Engineer: The target is a bacterial acylphosphatase: MRRWEIDVQGKVQGVLFRASARDVAKKLGLKGYAMNCGDGTVHISVEGPEEQLDQFLQWCHQGPPAAVVTAVDHKISEPVGYQEFFIKR

The starting minibinder is: MEKVKRKIYELAQVLENIMDELIEKEGDHDTTSLERLLSKFEGLFKELIVLVKEAANGEEGLSAEEADWVRRNIQALIKYYNEYKRAIKAMQ

Here is the predicted structure of the unmutated complex.
């Protein structure tokens, strides 16, 4: 069980990134949240098994169909114990 | 033309926020609230289509890249709209 804090840069807001991230996380059994940030990035806090976190991160480099992802960074953190994957406004 | 394209991007962001609200309220079972959000989405989605047609019919039109972005965004919006419309109908 790990928690990754992921920052996604590019044309990533207004393209249903948060909704798509929730769908992907649910399919992978991951919990956490996705948030649009004031600087135009999407921040995702996500926790679960490392193998599924890797797959989620790989998806983040592509994003939903209308996204143009230019950078994806992540940090490893302590698990929080999220019970669901939610969208944070 | 830039003004119309800017309105398209802004409206896409508003539609995304409405969809996120629907996702957050999925478990509320307050179908009146959810139906109101869907109705708002429908109205703004129709406005989006009008603006896209206006931009496409303008002097410069839409570039291949812009048209592709619009198509992909519209497809995603329709996908989620149909999912939530179906989910709300099942609550009734």
């Amino acid at each position: 069980m790990r928690r990754w804090e992921i920052d996604v840069q590019g044309k990533v807001q207004g393209v249903l990134f948060r909704a798509s991230a929730r769908d992907v996380a649910k399919k992978l059994g991951l919990k956490g949240y996705a948030m649009n940030c004031g600087d135009g990035t999407v921040h995702i806090s996500v926790e679960g098994p490392e193998e599924q976190l890797d797959q989620f991160l790989q998806w983040c480099h592509q994003g939903p169909p209308a996204a143009v992802v230019t950078a994806v960074d992540h940090k490893i953190s302590e698990p929080v114990g999220y019970q669901e994957f939610f969208i944070k406004r | 033309m830039e003004k119309v394209k800017r309105k398209i991007y802004e409206l896409a962001q508003v539609l995304e926020n409405i969809m996120d609200e629907l996702i957050e309220k999925e478990g509320d079972h307050d179908t009146t609230s959810l139906e109101r959000l869907l109705s708002k989405f429908e109205g703004l989605f129709k406005e989006l289509i009008v603006l896209v047609k206006e931009a496409a019919n303008g002097e410069e039109g839409l570039s291949a890249e812009e048209a592709d972005w619009v198509r992909r965004n519209i497809q995603a919006l329709i996908k989620y709209y149909n999912e939530y419309k179906r989910a709300i109908k099942a609550m009734q």

All structures and effects on binding here come from computational prediction, not from experiments.

The first trial combines Glu16Arg, Asp20Met and Arg72Ile. Binder Glu16 hydrogen-bonds to the backbone of target Gly14, Leu16 and Phe17, both acids pair with target Arg18, and binder Arg72 touches target Pro65 and Ala66. What happens?

Analyst: This is expected to be a far weaker binder, with no reliable placement on the target. Losing both partners of Arg18 may contribute.

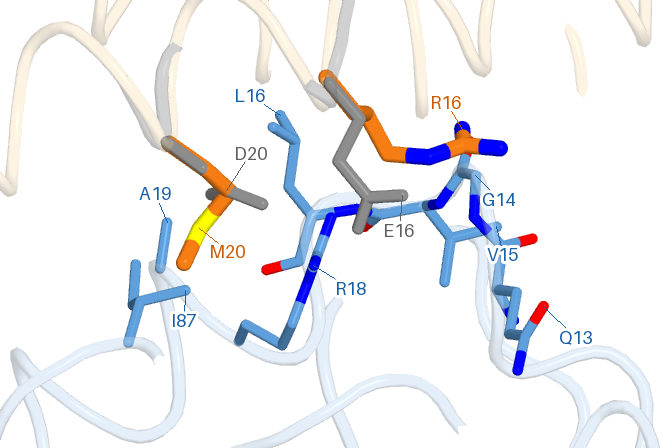
Glu16Arg and Asp20Met on the earlier pose, with old side chains gray, new ones orange, and target residues, including Arg18, blue. These views use one predicted model apiece and draw its polar contacts as dashes; the discussion ignores those that don't recur across predictions.

Engineer: What about Asp20Tyr alone, replacing the acid that touches target Arg18 and Ile87?

Analyst: It is expected to hurt badly. No convincing complex forms, suggesting that the salt bridge matters or the ring is too bulky.

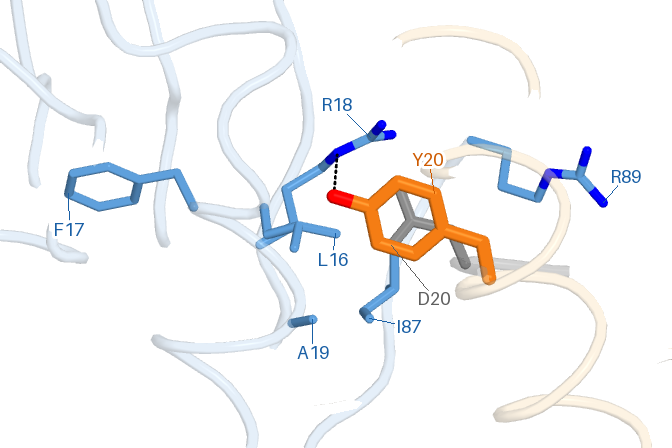
Asp20Tyr near target Arg18 and Ile87.

Engineer: And Glu16Arg alone, removing the other partner of target Arg18?

Analyst: Predicted binding is about unchanged, so the starting design stays. The binder shifts, its arginine meets target Val15, Leu16 and Ala66, and its Glu24 pairs with Arg18, perhaps compensating.

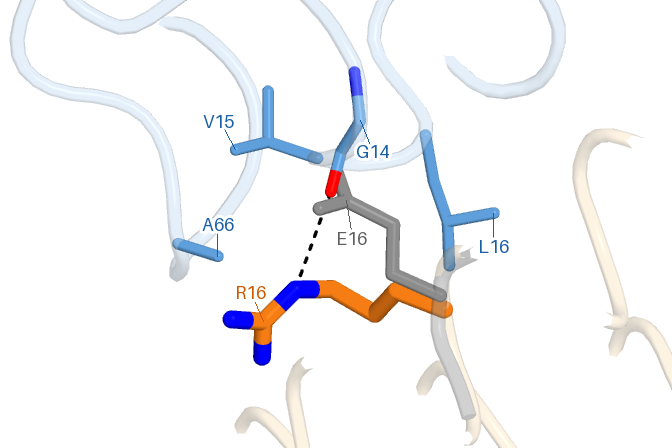
Glu16Arg in the new pose, near target Val15, Leu16 and Ala66.

Engineer: Does Met91Ala matter? That methionine has no lasting target contact.

Analyst: It is expected to help, giving the best design so far. The alanine makes no lasting contact either. Binder Glu24 gains target Arg22, Phe86 and Ile87 while binder Ile23 and Glu26 lose contacts, but the cause is unclear.

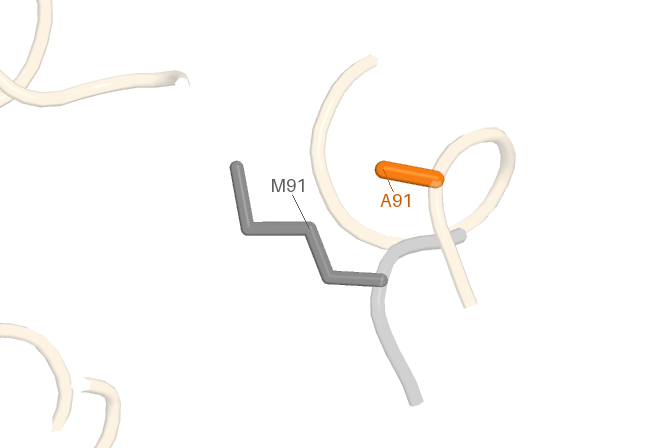
Met91Ala, with no target residue nearby.

Engineer: Next are Gln13Phe, Glu16Phe and Asp20Ser. The glutamine rests against target Gly14, and the acids are those facing target Arg18.

Analyst: A far weaker binder is expected, without a dependable pose. Removing both acids is again a plausible cause.

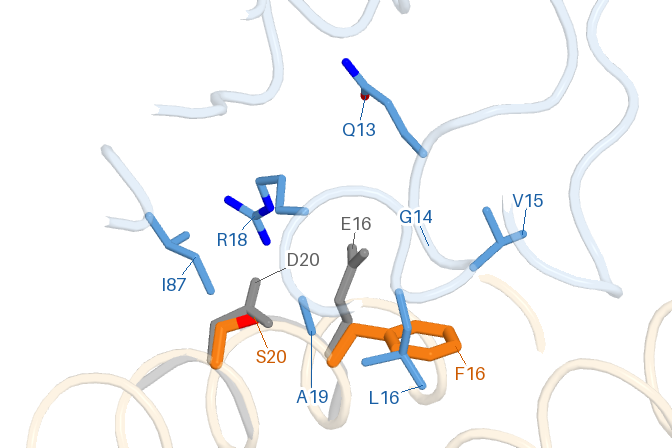
Glu16Phe and Asp20Ser on the earlier pose, near target Leu16 and Arg18.

Engineer: How about Asp28Ser, Ala76Leu and Tyr84Phe? The alanine grazes target Leu16, and the others make no consistent contact.

Analyst: Together they are expected to help greatly, and all join the best design so far. Binder Leu76 now nestles against target Leu16, though binder Tyr80 loses a hydrogen bond to target Ser20. Better hydrophobic burial may explain the gain, but no edit is isolated.

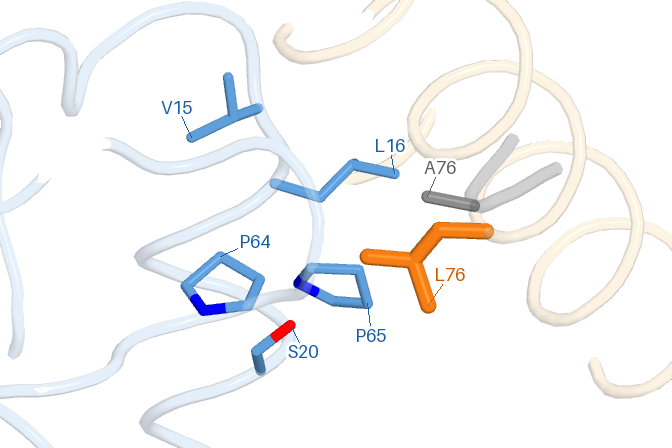
Ala76Leu near target Leu16 and Pro65.

Engineer: What does Glu16Pro do, replacing the acid that holds the target's loop backbone and Arg18?

Analyst: It is expected to make little difference and is not kept. Proline only brushes target Leu16 and Arg18, but the binder shifts, possibly compensating with its Tyr9 on target Val15 and Ala66 and its Leu15 on target Leu16.

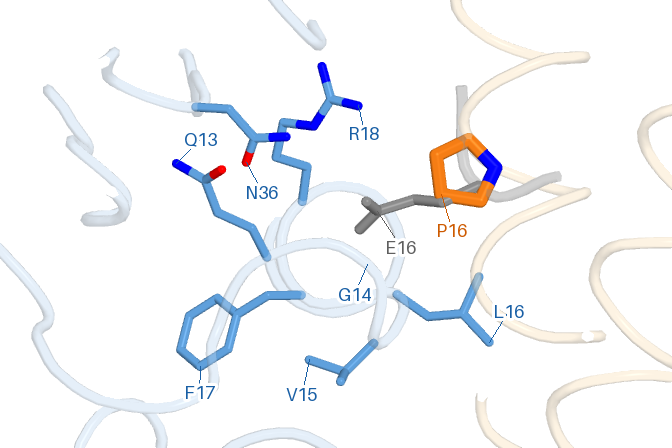
Glu16Pro near target Leu16 and Arg18.

Engineer: And Glu16Ala, Asp20Tyr and Asn73Ser? These replace both acids and an asparagine bonded to the backbone of target Gly14.

Analyst: They are expected to hurt severely, leaving no credible pose. Asp20Tyr did that alone earlier, so it may suffice here.

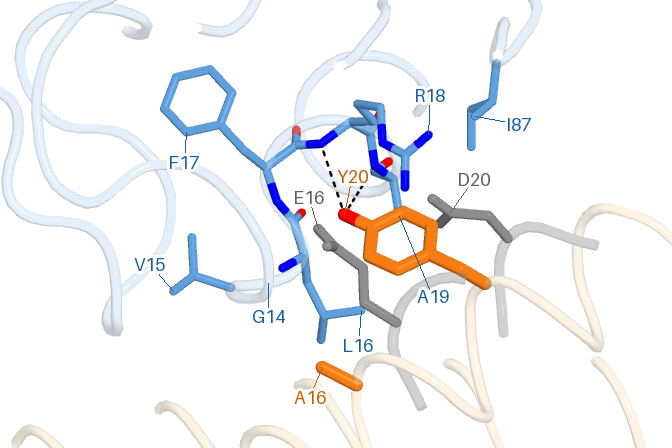
Asp20Tyr and Glu16Ala near target Leu16, Arg18 and Ile87.

Engineer: Next come Ala12Leu, Glu16Lys and Trp69Tyr. On the target, the alanine skims Gly14, the glutamate holds the loop and Arg18, and the tryptophan covers Val15 and hydrogen-bonds to Ala66.

Analyst: This is expected to be a weaker binder. In a shifted pose, the leucine finds no steady partner, the lysine touches target Leu16 and Ala66, and the tyrosine only packs against Ala66. The lost polar contacts may be responsible.

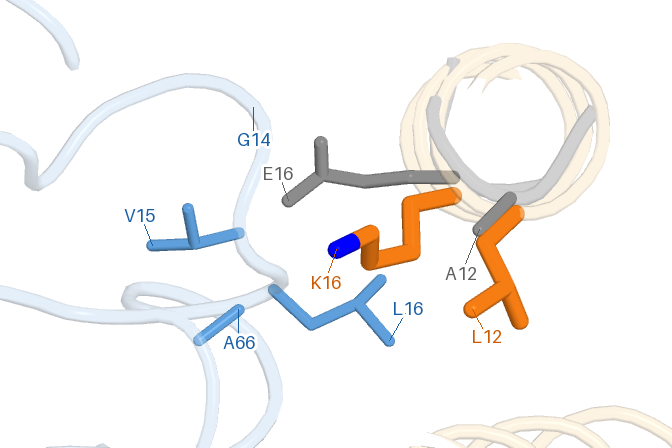
Glu16Lys and Ala12Leu in the new pose, near target Gly14, Leu16 and Ala66.

Engineer: What about Asn73Thr, at the asparagine bonded to target Gly14?

Analyst: It is expected to hurt. Threonine makes only glancing contacts, probably being too short to reach that backbone, and binder Gln13 also loses Gly14.

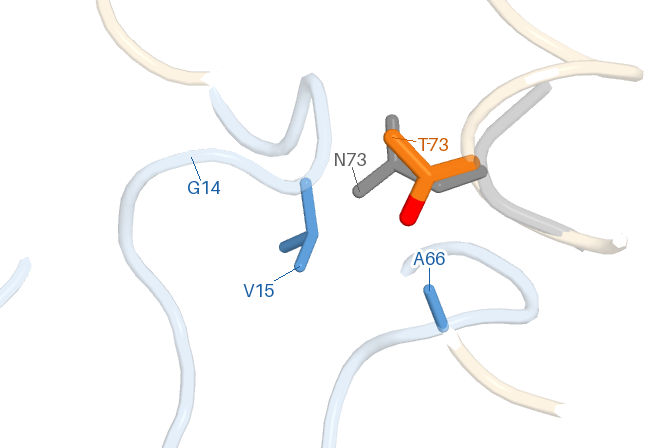
Asn73Thr near target Gly14, Val15 and Ala66.

Engineer: Now take Gln13Val, Glu24Asp and Leu76Arg. On the target, the glutamine touches Gly14, the glutamate Arg22, Phe86 and Ile87, and the leucine Leu16.

Analyst: A weaker binder is expected. The pose moves, the valine loses contact, the aspartate pairs with target Arg18, and the arginine trades target Leu16 for Ser20 and Pro65. Lost hydrophobic packing could contribute, as could backbone hydrogen bonds lost by binder Glu16.

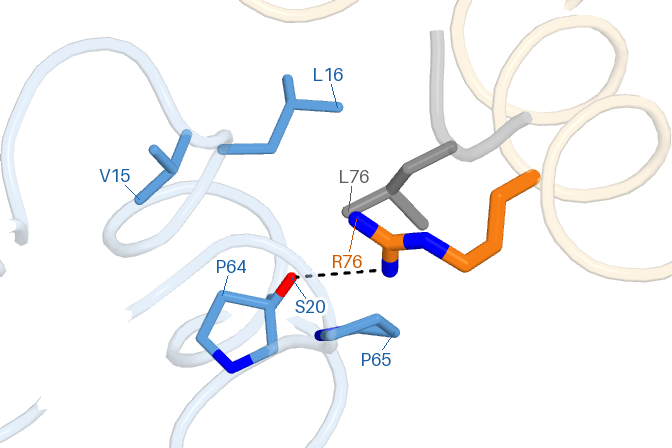
Leu76Arg near target Leu16, Ser20 and Pro65.

Engineer: And Tyr9Phe, where the tyrosine has no stable target contact?

Analyst: That is expected to hurt. Phenylalanine has none either, so the contacts do not explain it.

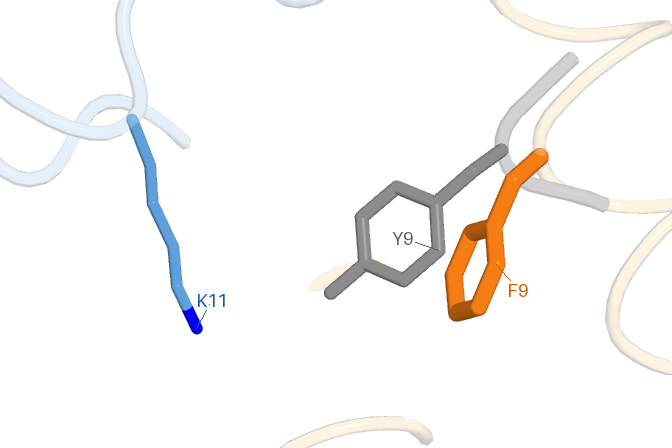
Tyr9Phe near target Lys11.

Engineer: How does Leu76Asp fare, replacing the leucine against target Leu16?

Analyst: It is expected to be a much weaker binder, with no trustworthy pose. Burying a charge against that hydrophobic side chain is probably costly.

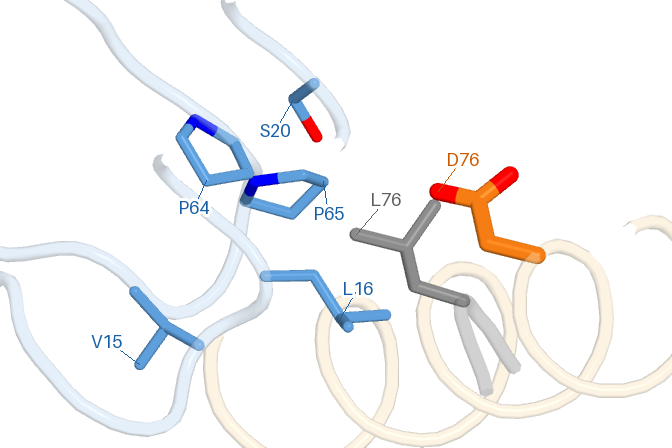
Leu76Asp near target Leu16 and Pro65.

Engineer: What about Leu37Lys, on the binder's second helix, with no regular target contact?

Analyst: This is expected to be a much stronger binder and becomes the best design so far. The lysine has no regular contact either, but the pose shifts. Binder Tyr9 gains target Val15 and Ala66, while binder Gln13, Asn17 and Met19 lose contacts. The effect seems indirect, perhaps through altered helix packing.

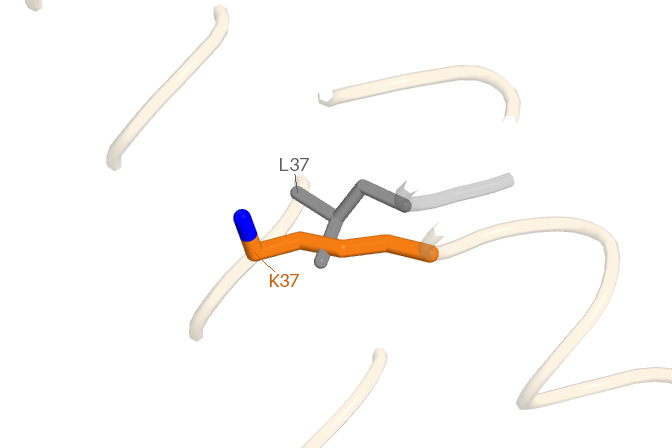
Leu37Lys in the new pose, with no target residue nearby.

Engineer: Then Tyr9Lys? The tyrosine now lies against target Lys11, Val15 and Ala66, hydrogen-bonding to the Ala66 backbone.

Analyst: Expected binding is about the same, and the tyrosine stays. Lysine loses those contacts and sits near the like charge of target Lys11, so the tolerance is unexplained.

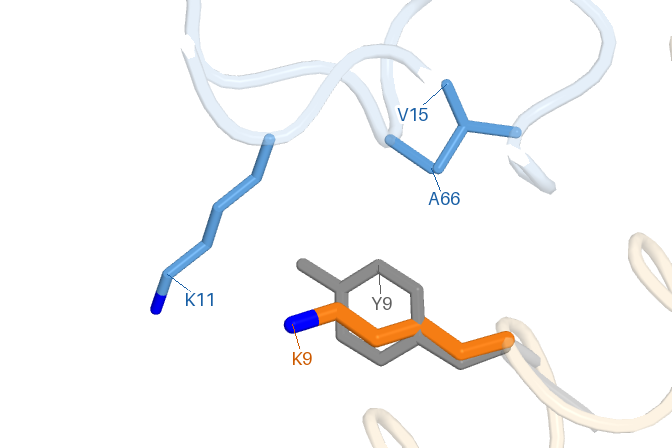
Tyr9Lys near target Lys11, Val15 and Ala66.

Engineer: And Leu15Lys, where the leucine leans on target Leu16?

Analyst: It is expected to hurt greatly. Lysine hardly engages Leu16, and binder Asn73 loses its hydrogen bond to target Ala66. Leu16 again appears to need nonpolar cover.

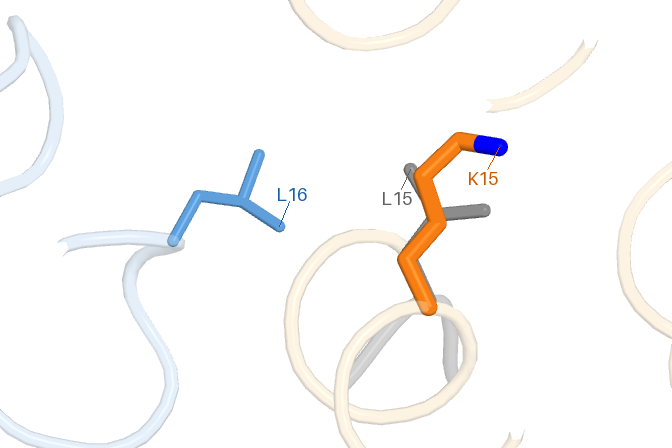
Leu15Lys near target Leu16.

Engineer: What of Ala12Ile, Glu16Gln and Arg72Phe? On the target, the alanine touches Val15 and Leu16, the glutamate Gly14, Leu16 and Arg18, and the arginine Pro65.

Analyst: The combination is expected to be a weaker binder. Most of those contacts persist, but the Arg18 salt bridge goes, and binder Tyr9 leaves target Val15 and Ala66. Either loss might account for it.

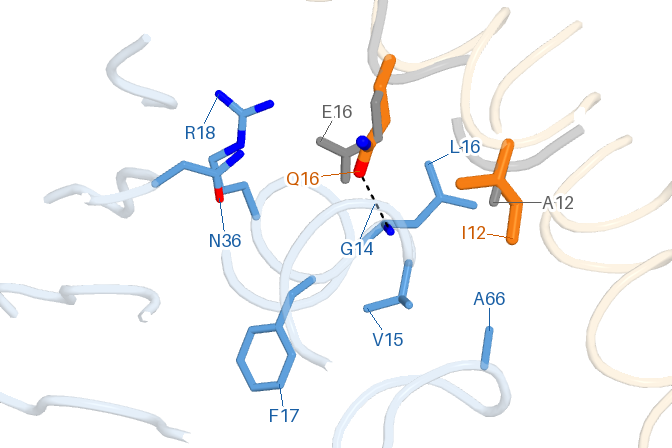
Glu16Gln and Ala12Ile near target Val15, Leu16 and Arg18.

Engineer: Which design is best overall?

Analyst: The one carrying Met91Ala, Asp28Ser, Ala76Leu, Tyr84Phe and Leu37Lys, expected to be a far stronger binder than the start: MEKVKRKIYELAQVLENIMDELIEKEGSHDTTSLERKLSKFEGLFKELIVLVKEAANGEEGLSAEEADWVRRNIQLLIKYYNEFKRAIKAAQ

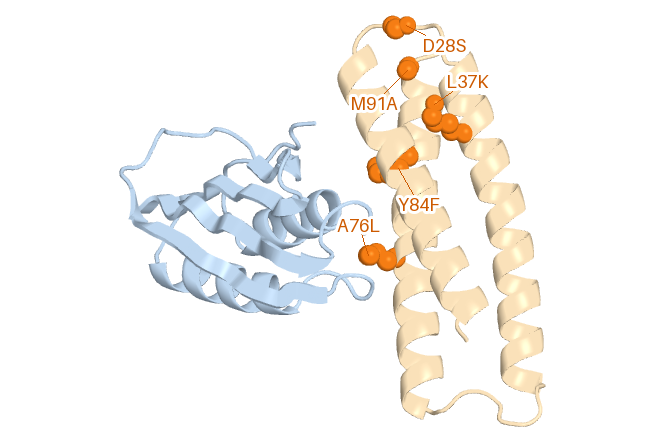
The final complex, with the target pale blue, the binder pale orange and changed side chains as orange spheres.

Engineer: What does this target want from a binder?

Analyst: The predictions favor hydrophobic cover for target Leu16 from the binder's first and third helices, notably Leu15 and Leu76, alongside Ala12 and Tyr80. They also favor binder Asp20 opposite target Arg18, and binder Asn73 to reach the target's backbone. Binder Glu24, Lys79 and Glu83 add modelled salt bridges to target Arg89, Asp23 and Arg22, though none is tested alone.

Avoid charges at binder positions 15 and 76, and avoid replacing Asp20, since every variant lacking it is predicted to be far weaker. Binder Glu16 tolerates arginine or proline with a shifted pose, yet every combination that changes it is expected to hurt. Positions outside the interface deserve attention too, as Met91Ala and Leu37Lys each improve predicted binding.